Substitutions in a nanobody against hemerythrin

The target is hemerythrin from Pseudomonadota, possibly a single domain of it: MKPSENPAPIWSDSLLLGHAAIDGEHEQLAELIERMRRAAAPEMAQALDAVLQHAASHFAAENELMRATAFPPRDCHISEHEAVLSTLRGVRARLERGEFKVARRVADELAAWFPPHVQHLDSALTHWLCKLQHGAKPVVLRVGRKSEAALAC

The starting nanobody, numbered sequentially like the target, is: DVQLQESGGGSVQAGGSLTLSCTASGLISGFDPMGWYRQAPGKERELIATIALFGFIDYKDSVQGRFIITRDNTGDNTKSTVTLQMNRLKPEDTAVYYCNTESARTKEDTWGQGTRVTVSS

Co-folded model of the target and the binder:
């Protein structure tokens, strides 16, 4: 049996940010998105609801951290979180009306969106949190191009 | 602040076509949804088309198949243009058409001044 026909998963160790709680939430969300990408029509509503519930909880926790620590680019980061949630809720309503293909498409869009979001926006947040906790001067200049793309929101 | 400017309104015979344009200026998130509403005389303003993140589009049933919304976020994330191509126009499409954006973060709406469309029978 040849294993090469399985699509690559969203999650890889290249997405680890070094913050255990955030990394755990990210790995779980990636897994839920993958399950949604592969869900058959009868299971799609449950799969989308699982993604939405986890994303809403995880984004709320990140938003609170950004607000509580006065993370400078928080407005842009929070806007991206809220737009994703709003889009998922809209697609959920369309799925309720029988539009399975729209739900499949949003799963693919989330899969494409998630790695850059983690690498650019969440990386900047975890760097900020590390700076506040340890007083260190974090070095993010190599990631600056990715952070610039995220700040262009 | 975001400002919206509509253009492209005018008069047309039934069966004709018009293209409306809306340019958003100022600090706008490319993630915020944009849409078109219309208000006929004596009626409430109604949502007719939206375009959201990832390009997801929703239409009011009465315009589906006739109207086409598109969005262009070329180059600069401080500008966005949304168009509404209106085909096979009917007299009941006569209304003032408004462009709208809603901040995903604050839920605040921003409205354009409106552009008038008149469809003669």
């Amino acid at each position: 049996m040849k294993p090469s026909e399985n699509p690559a998963p969203i999650w890889s160790d290249s997405l680890l940010l070094g913050h255990a709680a955030i990394d755990g939430e990210h790995e779980q969300l990636a897994e839920l998105i993958e399950r949604m990408r592969r869900a058959a029509a009868p299971e799609m509503a449950q799969a989308l609801d699982a993604v939405l519930q986890h994303a809403a909880s995880h984004f709320a926790a990140e938003n609170e951290l950004m607000r509580a620590t006065a993370f400078p680019p928080r407005d842009c980061h929070i806007s991206e979180h809220e737009a994703v949630l709003s889009t998922l809720r809209g697609v959920r309503a369309r799925l309720e009306r029988g539009e399975f293909k729209v739900a499949r498409r949003v799963a693919d869009e989330l899969a494409a969106w998630f790695p850059p979001h983690v690498q650019h926006l969440d990386s900047a947040l975890t760097h900020w949190l590390c700076k506040l906790q340890h007083g260190a001067k974090p070095v993010v200049l190599r990631v600056g191009r990715k952070s610039e793309a995220a700040l262009a929101c | 602040d975001v400002q919206l400017q509509e253009s492209g309104g005018g008069s047309v015979q039934a069966g004709g076509s018009l293209t409306l344009s809306c340019t958003a200026s100022g600090l706008i998130s490319g993630f915020d949804p944009m849409g078109w509403y219309r208000q006929a005389p004596g009626k409430e303003r109604e949502l007719i088309a939206t375009i959201a993140l990832f390009g997801f589009i929703d239409y009011k049933d009465s315009v589906q198949g006739r109207f086409i919304i598109t969005r262009d976020n070329t180059g600069d994330n401080t500008k966005s243009t949304v168009t509404l191509q209106m085909n096979r126009l009917k007299p009941e499409d006569t209304a003032v058409y408004y462009c709208n954006t809603e901040s995903a973060r604050t839920k605040e709406d921003t409205w354009g001044q409106g552009t008038r469309v008149t469809v003669s029978s």

All structures and effects on binding are predictions from computer-generated interfaces, not measurements.

The first mutant is G30Y, in CDR1, where the glycine makes no lasting contact with the target. Introduced into the binder, G30Y gives a predicted affinity that is compromised. The tyrosine only grazes target C153, so its bulk seems to buy little. The starting design remains the running best.

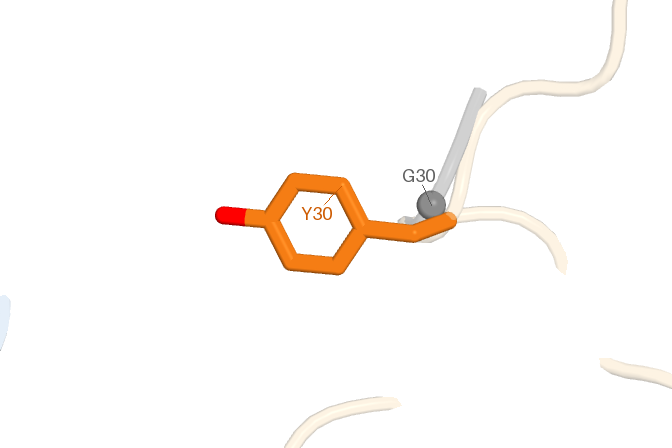
G30Y, with no target residue near enough to draw; close-ups show old side chains in gray, new ones in orange and target residues in blue. Only one of the repeated predictions is pictured each time, with dashes for its possible hydrogen bonds; the text goes by what most predictions agree on, which may be fewer bonds.

F54L alters a CDR2 phenylalanine that rests on target E109 and W113 and makes a backbone hydrogen bond to target R105. In its presence, predicted binding appears greatly diminished. No reliable placement emerges for the nanobody. Leucine is also hydrophobic, but probably cannot replace a broad, flat ring beside the tryptophan.

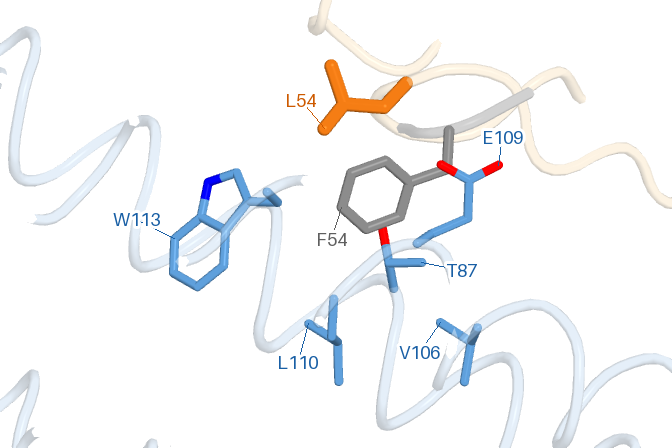
F54L laid onto the earlier pose, with target E109, L110 and W113.

F56Y adds a hydroxyl to a CDR2 ring that lies against target T87, V91, V102, R105, V106 and E109. The predicted effect is strongly unfavorable, and the binding mode becomes uncertain. This largely nonpolar patch may offer the hydroxyl neither room nor a hydrogen-bonding partner.

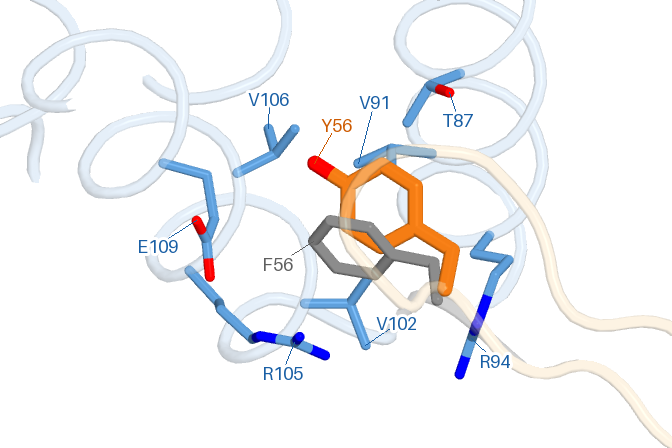
F56Y laid onto the earlier pose, with target T87, V91, V102 and V106.

The neighboring substitution, I57P, replaces a residue whose backbone hydrogen-bonds to target R94. The modelled affinity is severely compromised, and the complex cannot be placed with confidence. Proline lacks an amide hydrogen and restricts the main chain, either of which could upset this part of CDR2.

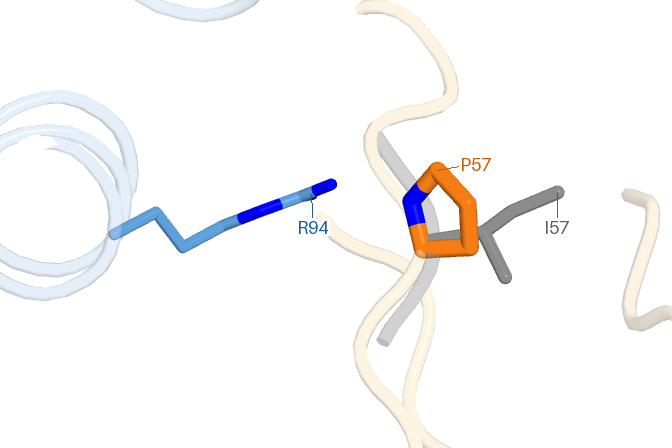
I57P, with target R94.

In CDR3, A104R replaces an alanine that sits against target E82 and A83. With it, computed binding appears much weaker, and no dependable arrangement of the two proteins is found. Despite the nearby glutamate, a long arginine may be hard to accommodate so close to the helix.

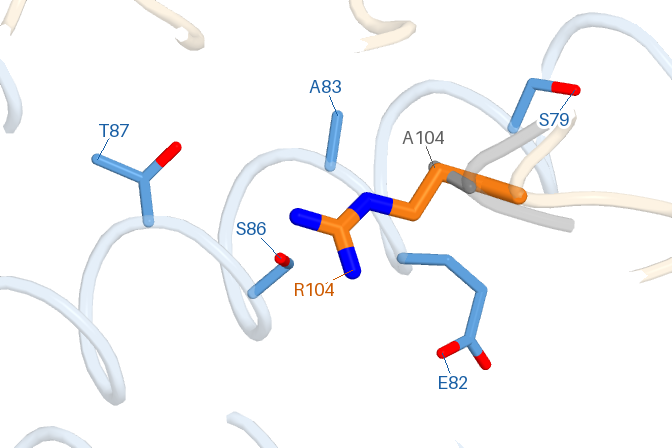
A104R laid onto the earlier pose, with target S79, E82 and A83.

R105A shortens the binder's own R105, which touches target D75, I78 and S79 and forms a salt bridge with D75. The predicted effect is about neutral. Alanine still reaches I78 and S79, so the lost salt bridge appears to contribute little, as is common for ion pairs exposed to water. The running best keeps its arginine.

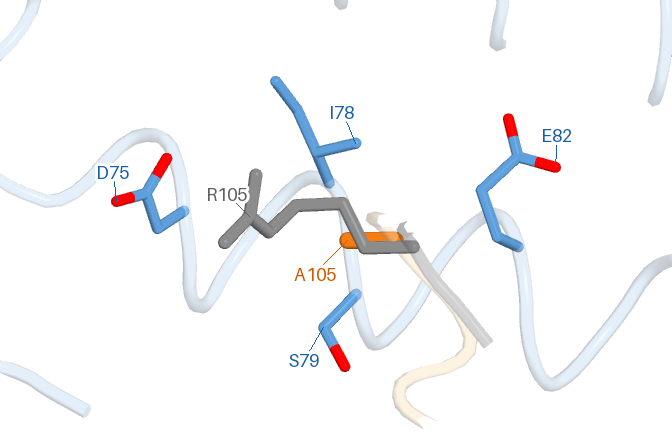
Binder R105A, with target D75, I78 and S79.

L53Q changes a CDR2 leucine that covers target A83 and V84. The mutant's predicted affinity is badly compromised, and its position on the target is unresolved. A polar amide is probably a poor partner for these two small hydrocarbon side chains.

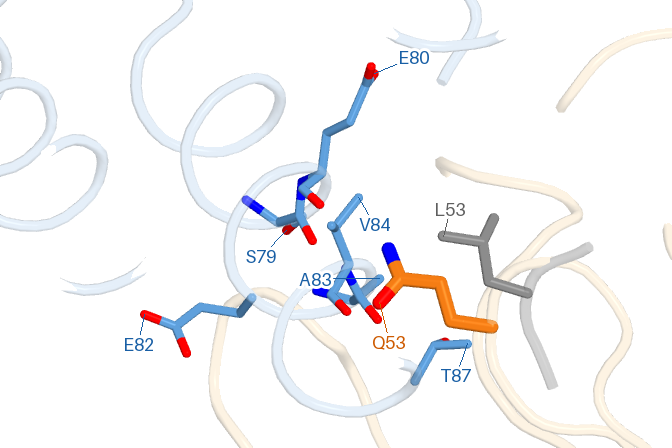
L53Q laid onto the earlier pose, with target A83 and V84.

F31I/I57T changes two loops at once. In CDR1, F31 lies against target E80 and A83, while I57 in CDR2 provides the backbone hydrogen bond to target R94. In the presence of both substitutions, modelled binding appears enhanced. I31 retains both contacts and adds target S79, and T57 preserves the hydrogen bond. Isoleucine may fit the helix surface better, though neither substitution can be credited separately. This mutant becomes the running best.

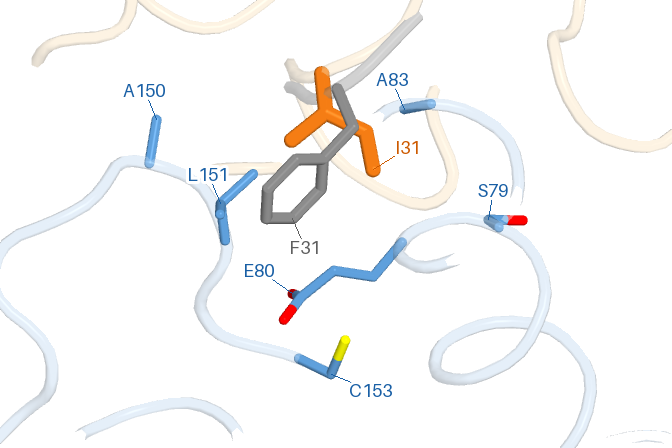
F31I from the F31I/I57T mutant, with target S79, E80 and A83.

D58I removes a CDR2 aspartate that now touches target R94, forms a salt bridge with target R97 and lies near the like-charged target E99. The computed effect is highly unfavorable, leaving no trustworthy model of the complex. Beside two arginines, losing the negative charge plausibly costs more than escaping the glutamate gains.

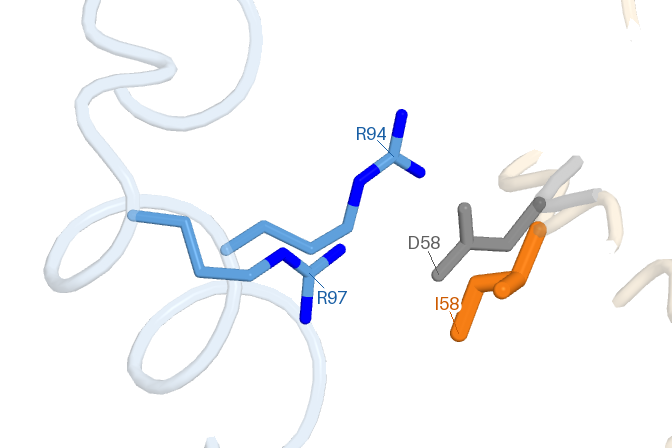
D58I laid onto the earlier pose, with target R94 and R97.

L53W/F56E enlarges the leucine on target A83 and V84 and puts an acid in place of the ring on the patch around target V91 and V102. Introduced together, they give a predicted affinity that is severely compromised, with no settled binding mode. Crowding by tryptophan, a charge against nonpolar surface, or both could be responsible.

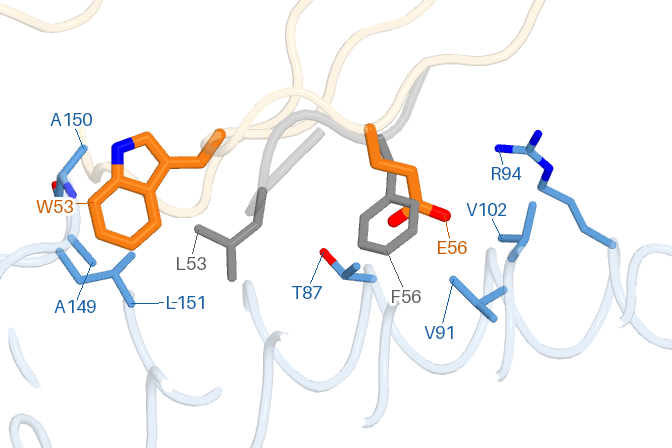
L53W/F56E laid onto the earlier pose, with target T87, V91 and V102.

G55D adds a side chain to a CDR2 glycine that only brushes target R105. In its presence, predicted binding appears enhanced. D55 makes a backbone hydrogen bond to that arginine, and the surrounding contacts rearrange. Binder L53 gains a backbone hydrogen bond to target T87 and F54 reaches target V84 and T87, while F56 leaves target R105 and V106, and I28 leaves target C76. Aspartate may favor a loop shape that seats F54 better, and its charge suits a basic neighbor, although no salt bridge appears. G55D joins the running best.

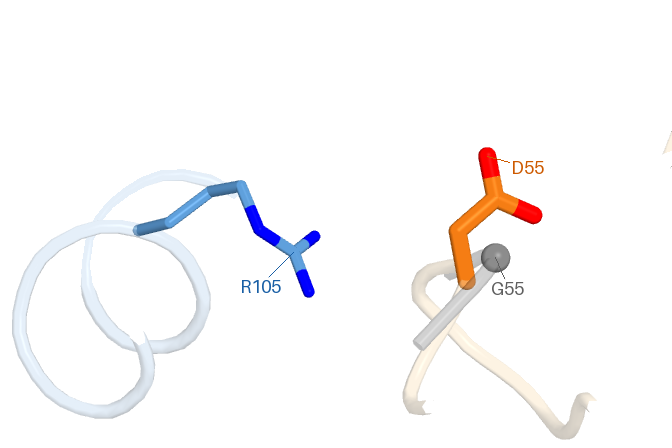
G55D, with target R105.

A52T/F56S replaces a CDR2 alanine in marginal contact with target T87, along with the ring that now spans target T87, G90, V91, R94 and V102. The predicted effect is strongly unfavorable, and the nanobody finds no convincing position. Serine would leave much of the patch uncovered, though the added bulk of threonine may also matter.

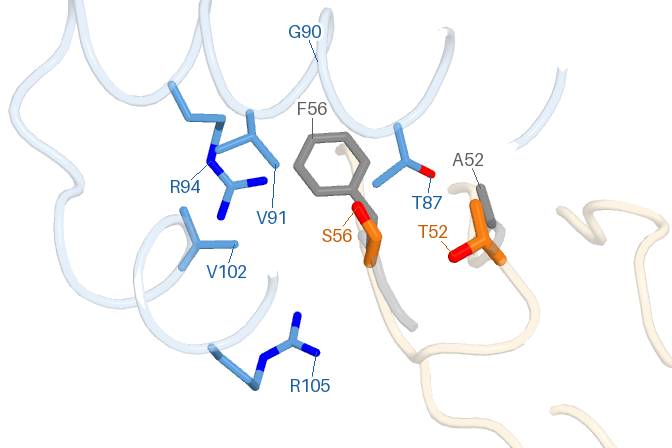
A52T/F56S laid onto the earlier pose, with target T87, G90, V91 and V102.

I31A/A104R trims the isoleucine on target S79, E80 and A83 and lengthens the alanine, whose backbone now hydrogen-bonds to S79. The modelled affinity is greatly compromised. A31 keeps only a faint contact with A83, while R104 touches A83 and hydrogen-bonds to target S86 instead of S79. In CDR2, F56 returns to target R105 and V106, but L53 and F54 lose their recent gains. Arginine was already unfavorable alone, so the cost of trimming I31 is unclear.

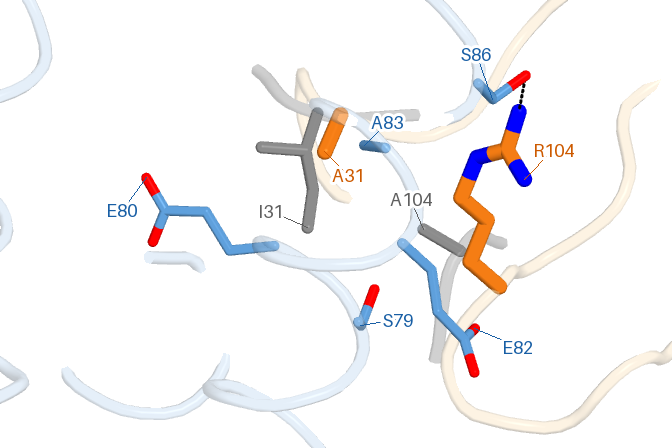
I31A/A104R, with target S79, E80, A83 and S86.

A104T makes a smaller change to the same alanine beside target S79. In its presence, computed binding appears essentially unaffected. Threonine touches S79 but lacks the backbone hydrogen bond. The position seems to tolerate a compact side chain without rewarding the extra atoms, and the running best retains alanine.

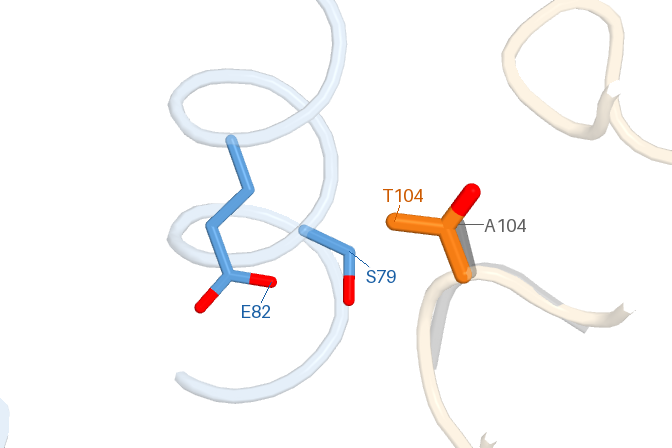
A104T, with target S79 and E82.

F54I replaces a ring that now contacts target V84, T87, E109, L110 and W113, with its backbone bonded to target R105. The predicted effect is highly unfavorable. Of these partners, isoleucine keeps only W113, and the nanobody shifts. Binder L53 and D55 lose their backbone hydrogen bonds, and F56 slides from target G90 toward R105, V106 and E109. As with leucine, an aliphatic side chain seems unable to fill the ring's place.

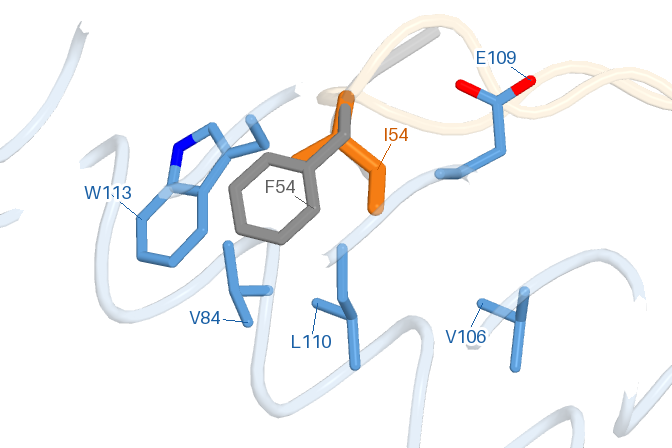
F54I with the old binder laid onto the new pose, with target V84, L110 and W113.

D58E lengthens an aspartate that by now makes only slight contact with target R94. Introduced into the binder, it gives a predicted affinity that is improved. E58 has no persistent partner on the target, so the contacts do not explain the gain. Unlike isoleucine, it does preserve a negative charge near target R94 and R97. D58E is carried into the running best.

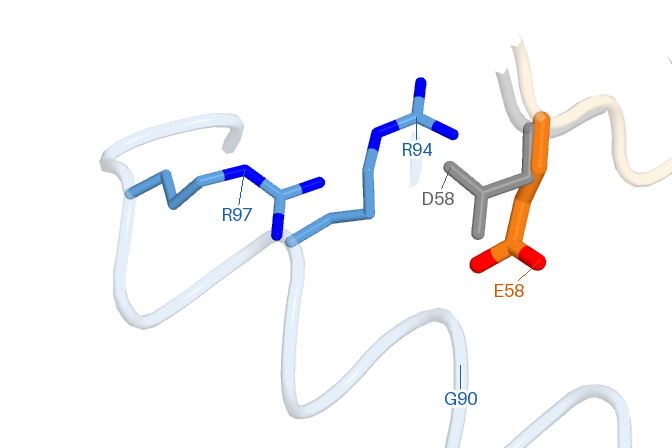
D58E, with target R94 and R97.

F56K puts a flexible, positive side chain in place of the ring on target T87, G90, V91, R94 and V102. With it, modelled binding appears diminished. The nanobody adopts a different orientation, in which K56 makes no stable contact. Lysine probably suits neither the nonpolar patch nor the arginines around it.

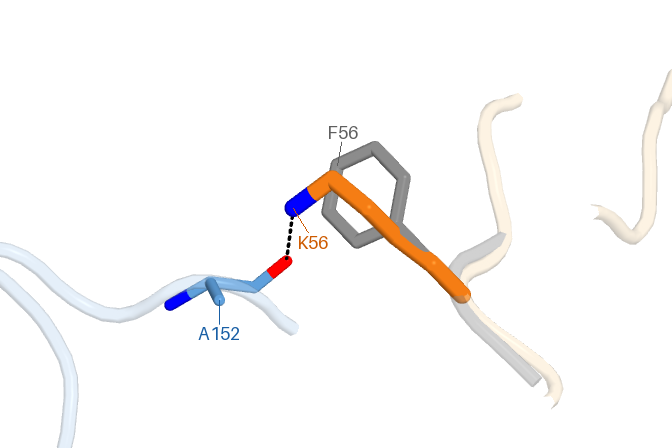
F56K with the old binder laid onto the new pose, with target A152.

The best design overall carries F31I/G55D/I57T/D58E. It has a confidently modelled interface and is predicted to bind far better than the start: DVQLQESGGGSVQAGGSLTLSCTASGLISGIDPMGWYRQAPGKERELIATIALFDFTEYKDSVQGRFIITRDNTGDNTKSTVTLQMNRLKPEDTAVYYCNTESARTKEDTWGQGTRVTVSS

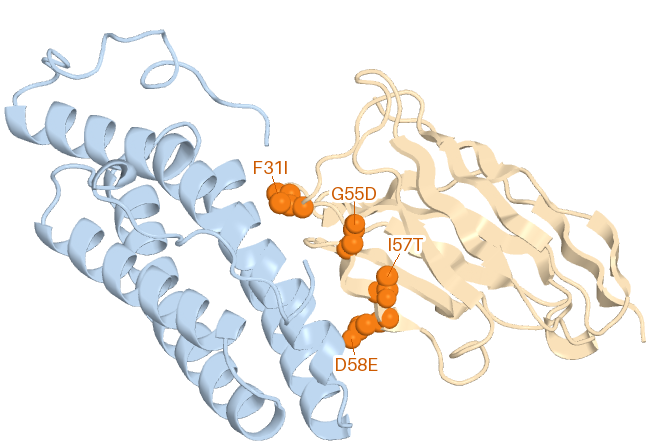
The final complex, with the target in pale blue, the binder in pale orange and the side chains that differ from the start as orange spheres.

For this target, the predictions favor a hydrophobic CDR2 laid across its helices. Binder position 53 is best served by leucine on target A83 and V84, position 54 by phenylalanine reaching target V84, L110 and W113, and position 56 by phenylalanine over target T87, G90, V91 and V102. Backbone hydrogen bonds to target T87, R94 and R105 accompany this core. Acidic residues near the target's arginines are favored, namely aspartate at binder position 55 and glutamate at 58, even without direct salt bridges.

Isoleucine at binder position 31 and threonine at 57 are favored as a pair. In CDR3, position 104 prefers a compact residue beside target S79, and the arginine at 105 appears dispensable. Binder K107 forms a salt bridge with target E82 in the final model, but its worth is untested. The predictions argue against polar or charged replacements at binder positions 53 and 56, even tyrosine at 56, and against aliphatic residues at 54, proline at 57, isoleucine at 58, tyrosine at 30 and arginine at 104.